Swapping side chains in an antibody against a bacterial cupin

The target was a bacterial mannose-6-phosphate isomerase-like protein from the cupin superfamily. The site spanned loops rich in aspartate and glutamate, along with neighboring strands carrying arginine and lysine. The binder was an antibody Fv. All structures and changes in binding described here came from calculation, and none was measured.

Target sequence: MAVFNKDIIALTTKNKNFQKEVYYDENCQIVMMSIEPGDDIGEETHDADQTTFFVSGEGQAVVDGSRSKVTPNHIIVIPKGAKHNIINKGEEPLKLFTVYSPPAEEQGISHKTKEEAEAAEEE

Starting antibody: VH: EVQLVQSGAEVKKPGASVKVSCKASGYTSTAYFIHWVRQAPGQGLEWIGYIYVKTGRTTYRRKFQGRVTMTADTSTSTVYMELSSLRSEDTAVYYCARLFRLVDDEDERDYWGQGTLVTVSS VL: DVQVTQSPSSLSASVGDRVTITCRSSQSALYNQTPPEISWYLHKPGKAPQLLIYEESNRASGVPDRFSGSGSGTDFTLTISSLQPEDFATYYCQQSIKIKLTFGQGTKVEIK

Folding the sequences together gives this model.
């Protein structure tokens, strides 16, 4: 059986999609993100633990109102139920990937822009 | 050091257009935002919009949508704001600004141009 | 249309007074939306605006500690603990949502 084994730094660095799933099973979902300068993910809560690794760019994580800086090679774990946002505070795209435990987004999620992602959530 | 230098004062008639320049100098890549803010006599500060210089992406306050155009010339590090269909209430000092966004930098400050007075009168 | 309302529009004070200026956003953070970020500016005639407070409560470089900011949600406050002669100016709150800015109408602080 093949296992998921990818150079996630290279994939995330090249990713231009706002959201792009790269792995999914019943226990785990991995999603790459690219956040445009001046934009953010949006304030949300998940019924899942969220481990986020920052590959490039400069940003800010806001977790239950507490702001902290995130830069390349930072990793954060956002406990399930915590209100959070990730904000691009830099002047280049903020590239990251997130591991949800268990899955938190629709399987196969792929949105080129934040606007697409927002439109899909309303449907 | 980052410095923003704006073009000189302008006098215009109603219905005309004005194009104000803002030249950036210092340690600047093309990956930055320039905001435009104005202040009419006796009035407060009013945001007009911004341009992301690297791609030319713009966002305008709804009030100015359709009358304002921002452009960038990366070869000269110059941003332009053009306001058309001028009215007397467009008389103001116009500022360009590069606003503080990064929290890890020792220099927690904005950079503002010196302002450009645009007078609209018949 | 997004509004930011400051109170008061003007005030008279003496050197040494404690001054409080408030700012109310007509828009609060909604679930799955970008919450507002609040900054405070000082503005004197003939000069560019000066950043005092960013991200609700953080002082910008070179800003004296007599300036402080607080608040959350829709209600925010700038406090000057002991007014100095150089503090007579107009103060603006600025809301930023995805870098879209809205300034309050301003509060003019005048000498009594």

H: marks the antibody's heavy chain and L: its light chain, while residues without a prefix belong to the target. Numbering runs sequentially along each chain. Each mutant was made from the running best, initially the starting antibody, and compared with it.

The first mutant, L:Pro36 to Ile in CDR-L1, was a far poorer predicted binder. The proline had no steady contact with the target, yet the mutant could not be placed on it with confidence. Proline restricts the backbone, so it may have been shaping the loop.

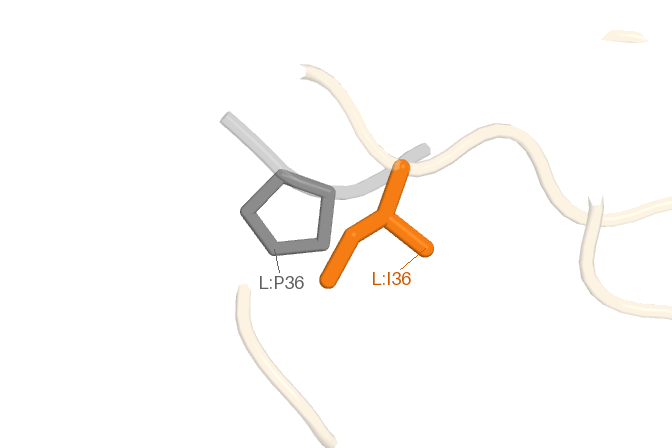
L:Pro36 to Ile, with the old side chain gray and the new one orange; target residues, blue in close-ups, are too distant to appear here. Dashes in these pictures mark polar contacts in a single prediction; a bond that most other predictions lack is treated as absent in the text.

Next door, L:Pro35 to Lys was predicted to weaken binding greatly. The proline had packed against Glu43. Although lysine could in principle pair with that acid, no reliable binding arrangement emerged.

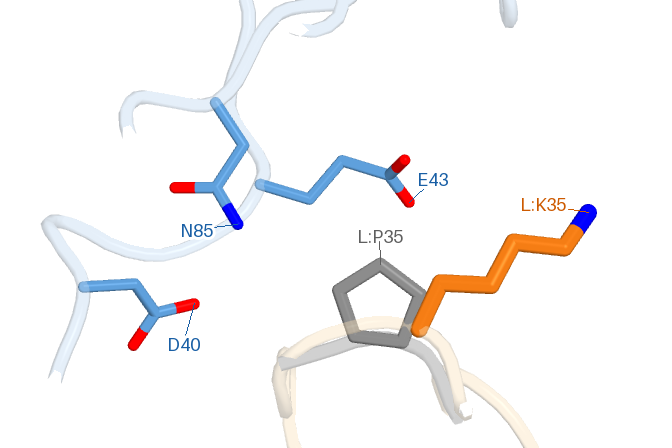
L:Pro35 to Lys, overlaid on the earlier pose beside Asp40, Glu43 and Asn85.

The calculation strongly disfavored H:Tyr52 to Arg in CDR-H2. The tyrosine had rested on Pro37 and hydrogen-bonded to the backbone of Glu91, whereas the mutant's placement was uncertain. Aromatic rings pack well against proline, and arginine probably could not reproduce that fit.

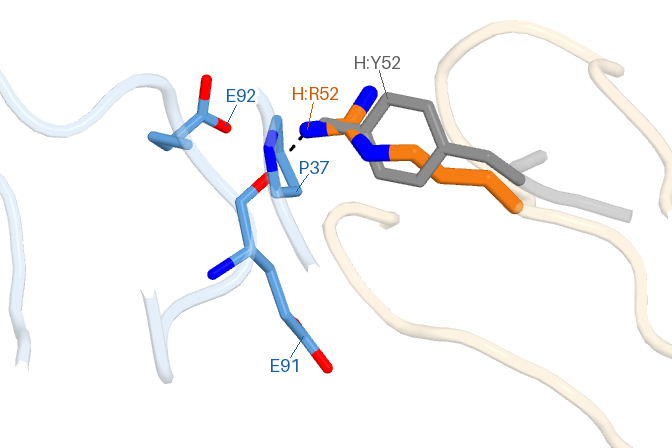
H:Tyr52 to Arg, with Pro37, Glu91 and Glu92.

Predicted affinity was also much lower for L:Pro35 to Thr. With the ring that lay against Glu43 gone, the complex was again poorly defined. Since a long charged residue and a small polar one both fared badly, proline's shape or rigidity was likely what mattered.

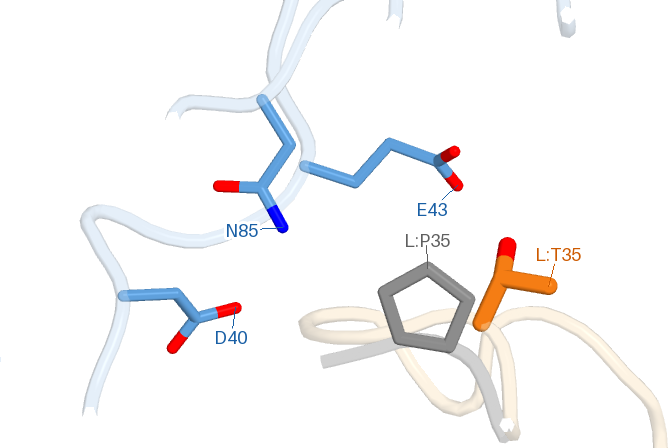
L:Pro35 to Thr, overlaid on the earlier pose beside Asp40, Glu43 and Asn85.

In CDR-L3, L:Lys98 to Phe was predicted to impair binding severely. The lysine had formed a salt bridge with Asp39 while sitting near the like charge of Lys114. Phenylalanine could offer neither the attraction nor the repulsion, and the mutant had no dependable pose. Its rigid ring may have been hard to accommodate.

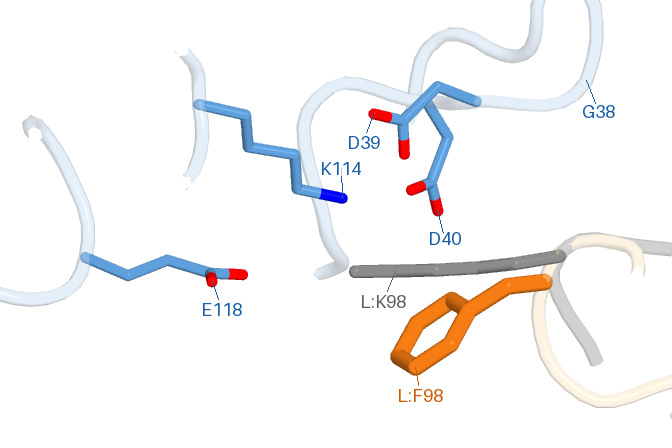
L:Lys98 to Phe, overlaid on the earlier pose near Gly38, Asp39, Asp40 and Lys114.

Swapping L:Glu56 to Leu in CDR-L2 gave a much poorer predicted binder. The glutamate had made a salt bridge with Arg67, which leucine cannot do. The mutant found no convincing placement, suggesting that this charge pair helped anchor the light chain.

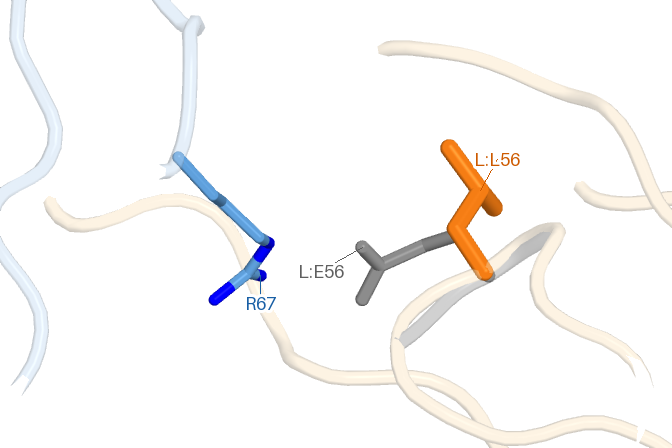
L:Glu56 to Leu, overlaid on the earlier pose beside Arg67.

H:Leu102 to Val, in CDR-H3, was heavily disfavored by the calculation. The leucine had only grazed Glu58, Lys89 and Gly90, yet valine left the binding arrangement in doubt. Such faint contacts did not explain so large a loss.

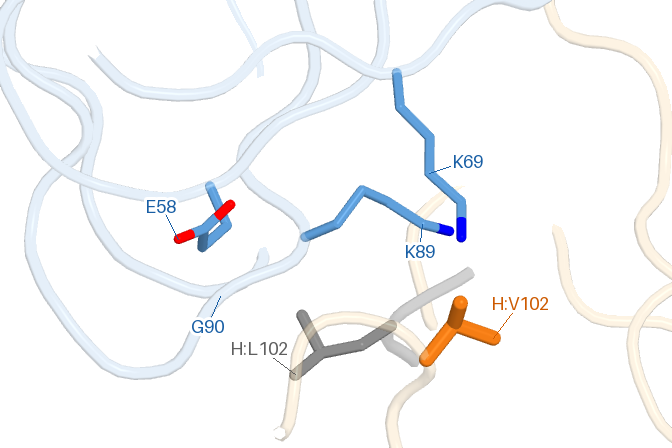
H:Leu102 to Val, with Glu58, Lys69, Lys89 and Gly90.

In the same loop, H:Arg101 to Trp was predicted to weaken binding. The arginine had hydrogen-bonded to the backbone of Asn88, and the mutant could not be positioned reliably. Tryptophan may have lacked the flexible reach that this bond needed.

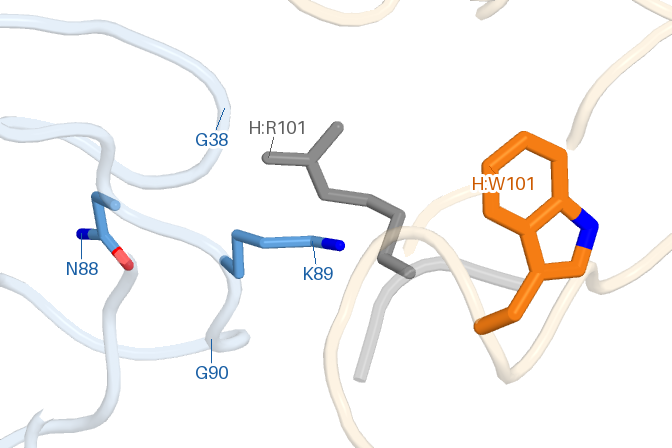
H:Arg101 to Trp, with Gly38, Asn88, Lys89 and Gly90.

Back in CDR-L3, L:Lys98 to Leu was predicted to strengthen binding, and this mutant became the running best. Leucine traded the Asp39 salt bridge for packing against Asp39 and Asp40, and removed the positive charge near Lys114. Elsewhere, L:Gln33 gained packing on Val62 and hydrogen bonds to the backbones of Asp64 and Gly65, while L:Glu55 lost its salt bridge with Lys89. Phenylalanine had removed the same charge, so leucine's smaller, more adaptable shape probably made the difference.

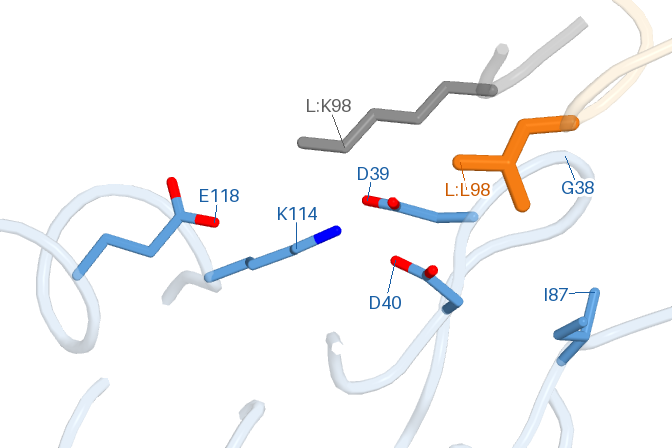
L:Lys98 to Leu, with Gly38, Asp39, Asp40, Ile87 and Lys114.

With that leucine carried forward, L:Asn32 to Tyr in CDR-L1 lowered predicted affinity. Both the old and new residues merely brushed Glu43, but neighboring L:Gln33 lost its hydrogen bond to the Asp64 backbone. The larger ring may have disturbed the loop while adding nothing of its own.

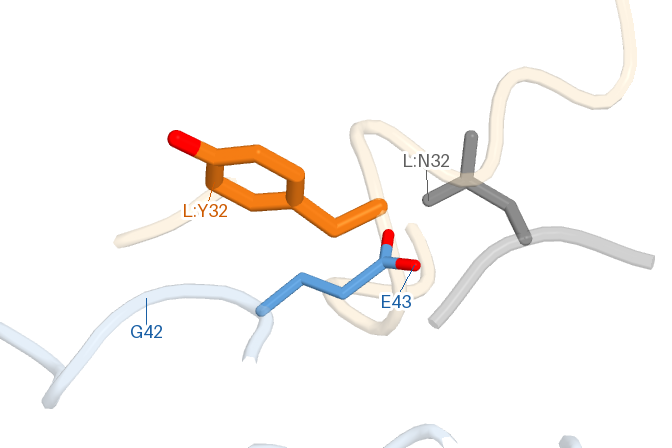
L:Asn32 to Tyr near Gly42 and Glu43, with the earlier antibody overlaid on the new pose.

The calculation favored H:Leu102 to Gly, which joined L:Leu98 in the running best. Neither residue held a steady target contact in this comparison. However, the backbone of adjacent H:Arg101 gained a hydrogen bond to Lys89, despite bringing like charges close, and H:Ala31 gained packing on Glu92. L:Gln33 lost contacts with Glu43, Val62 and Asp64. Backbone freedom could account for both swaps at this position: glycine may have let CDR-H3 settle, whereas valine, which branches close to the backbone, may have constrained it.

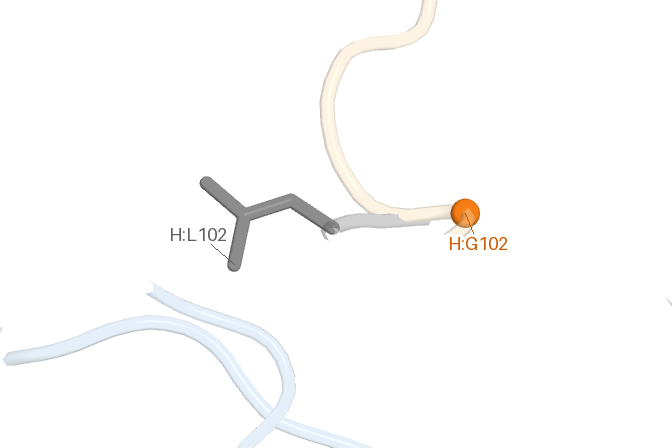
H:Leu102 to Gly, with the earlier antibody overlaid on the new pose and no target residue near enough to draw.

Tried on this new background, L:Pro36 to Ile was predicted to impair binding. Where proline had only skimmed Arg67, the isoleucine's backbone hydrogen-bonded to it, and L:Gln33 gained contacts with Glu43, Val62 and Gly65. But H:Arg101 lost its backbone bond to Lys89, and H:Ala31 its packing on Glu92. The light chain's gains may have come at the heavy chain's expense.

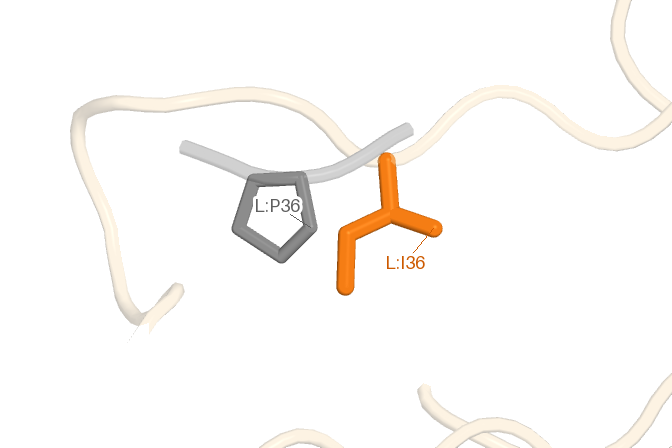
L:Pro36 to Ile, with no target residue near enough to draw.

H:Phe33 to Arg, in CDR-H1, made a far poorer predicted binder. The phenylalanine had packed on Pro37 and Glu91. Arginine kept the Glu91 packing and added a salt bridge to it, plus a hydrogen bond to the Gly90 backbone. Yet neither it nor H:Tyr52 now packed on Pro37, and H:Arg98 lost its own bridge to Glu91. The swap apparently sacrificed aromatic packing to compete for an acid that already had a partner.

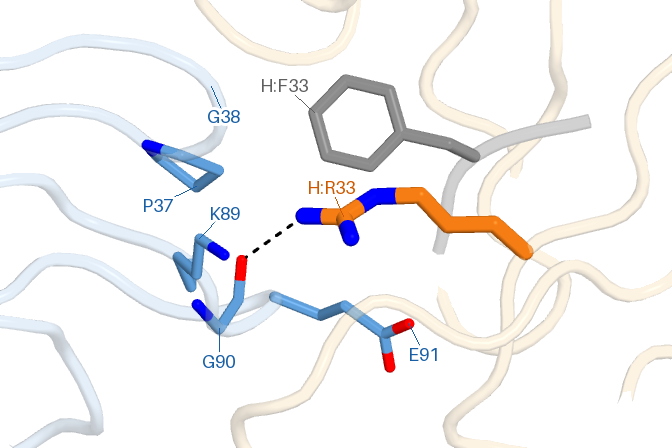
H:Phe33 to Arg, with Pro37, Gly90 and Glu91.

Predicted affinity was also far lower with H:Phe33 to Leu. Leucine held neither of the ring's contacts with Pro37 and Glu91. H:Tyr52 gained packing on Glu91 but lost its hydrogen bond there, and the H:Arg98 salt bridge disappeared again. Hydrophobicity alone seemed insufficient, pointing to a need for the broad, flat ring.

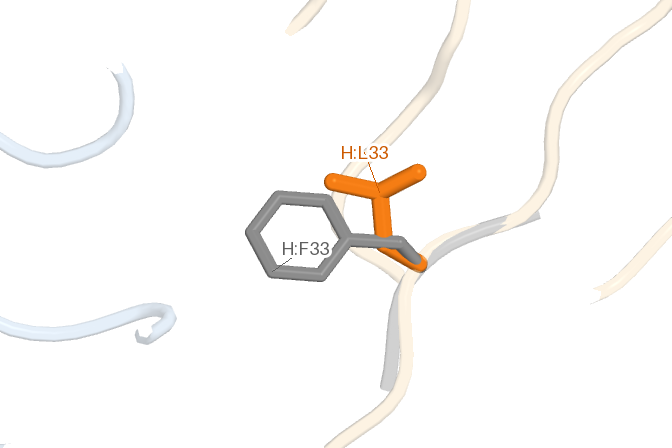
H:Phe33 to Leu, with the earlier antibody overlaid on the new pose and no target residue near enough to draw.

Also in CDR-H1, H:Ser29 to Arg left predicted binding about the same and was not kept. Serine had lightly touched Glu92, while arginine formed a salt bridge with Glu91. H:Ala31 lost its packing on Glu92, which may have offset any gain.

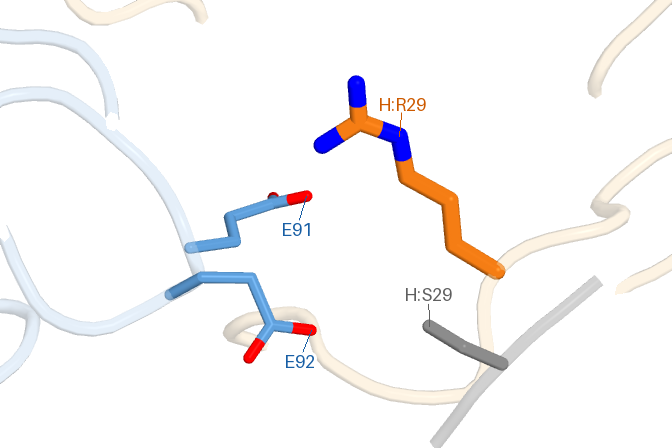
H:Ser29 to Arg, with Glu91 and Glu92.

The calculation was largely indifferent to H:Tyr32 to Lys, so the running best stood. A glancing contact with Glu91 became a salt bridge, and packing appeared between H:Ala31 and Glu91, H:Phe33 and Gly38, and L:Pro35 and Glu43. These gains did not explain the flat outcome, though Glu91, already paired with H:Arg98, may have had little to offer another positive charge.

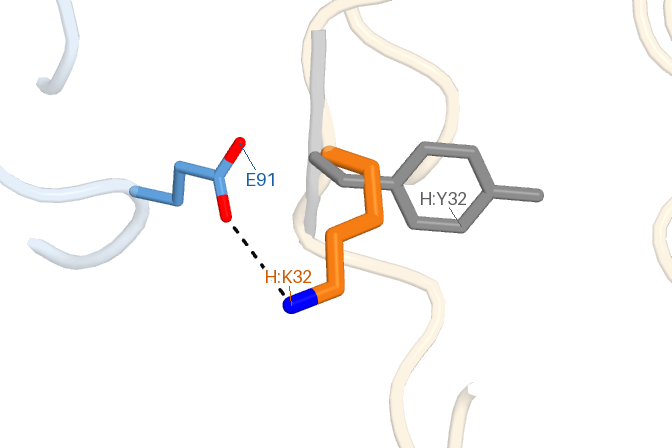
H:Tyr32 to Lys, with Glu91.

The best design overall combined L:Lys98 to Leu with H:Leu102 to Gly. It was a far better predicted binder than the start, and its interface was modelled with moderate confidence.

Final antibody: VH: EVQLVQSGAEVKKPGASVKVSCKASGYTSTAYFIHWVRQAPGQGLEWIGYIYVKTGRTTYRRKFQGRVTMTADTSTSTVYMELSSLRSEDTAVYYCARLFRGVDDEDERDYWGQGTLVTVSS VL: DVQVTQSPSSLSASVGDRVTITCRSSQSALYNQTPPEISWYLHKPGKAPQLLIYEESNRASGVPDRFSGSGSGTDFTLTISSLQPEDFATYYCQQSILIKLTFGQGTKVEIK

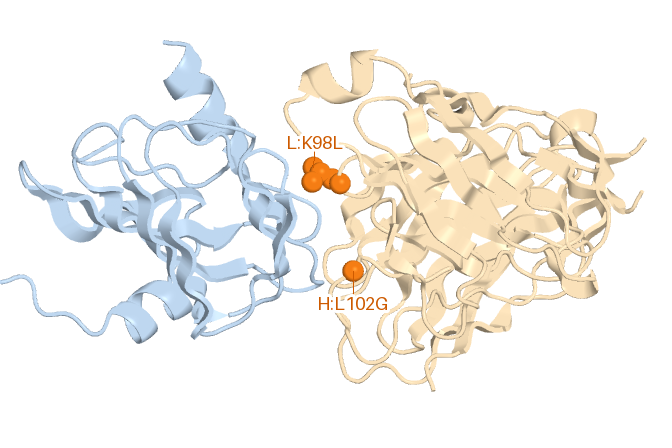
The whole final complex, with the target pale blue, the antibody pale orange and the swapped residues L:Leu98 and H:Gly102 as orange spheres.

Against this target, the predictions favored aromatic rings around Pro37, supplied by H:Phe33 and H:Tyr52, and aliphatic packing along Gly38 to Asp40, supplied by L:Leu98 and L:Ile99. Complementary charges surrounded that packing. L:Glu37, L:Glu55 and L:Glu56 faced the basic patch of Arg67 and Lys89, H:Asp105 paired with Lys69, and H:Arg98 and H:Lys54 paired with Glu91 and Glu92, respectively. Of these charged residues, only L:Glu56 was tested by a swap. The predictions also favored H:Arg101 reaching the target's backbone, a flexible glycine beside it, and rigid prolines at L:35 and L:36.

They disfavored replacing those prolines or the rings on Pro37, removing the acid at L:56, putting valine at H:102, and introducing bulky aromatics at L:32, L:98 or H:101. Extra positive charges near Glu91 brought no predicted benefit, even when they formed salt bridges.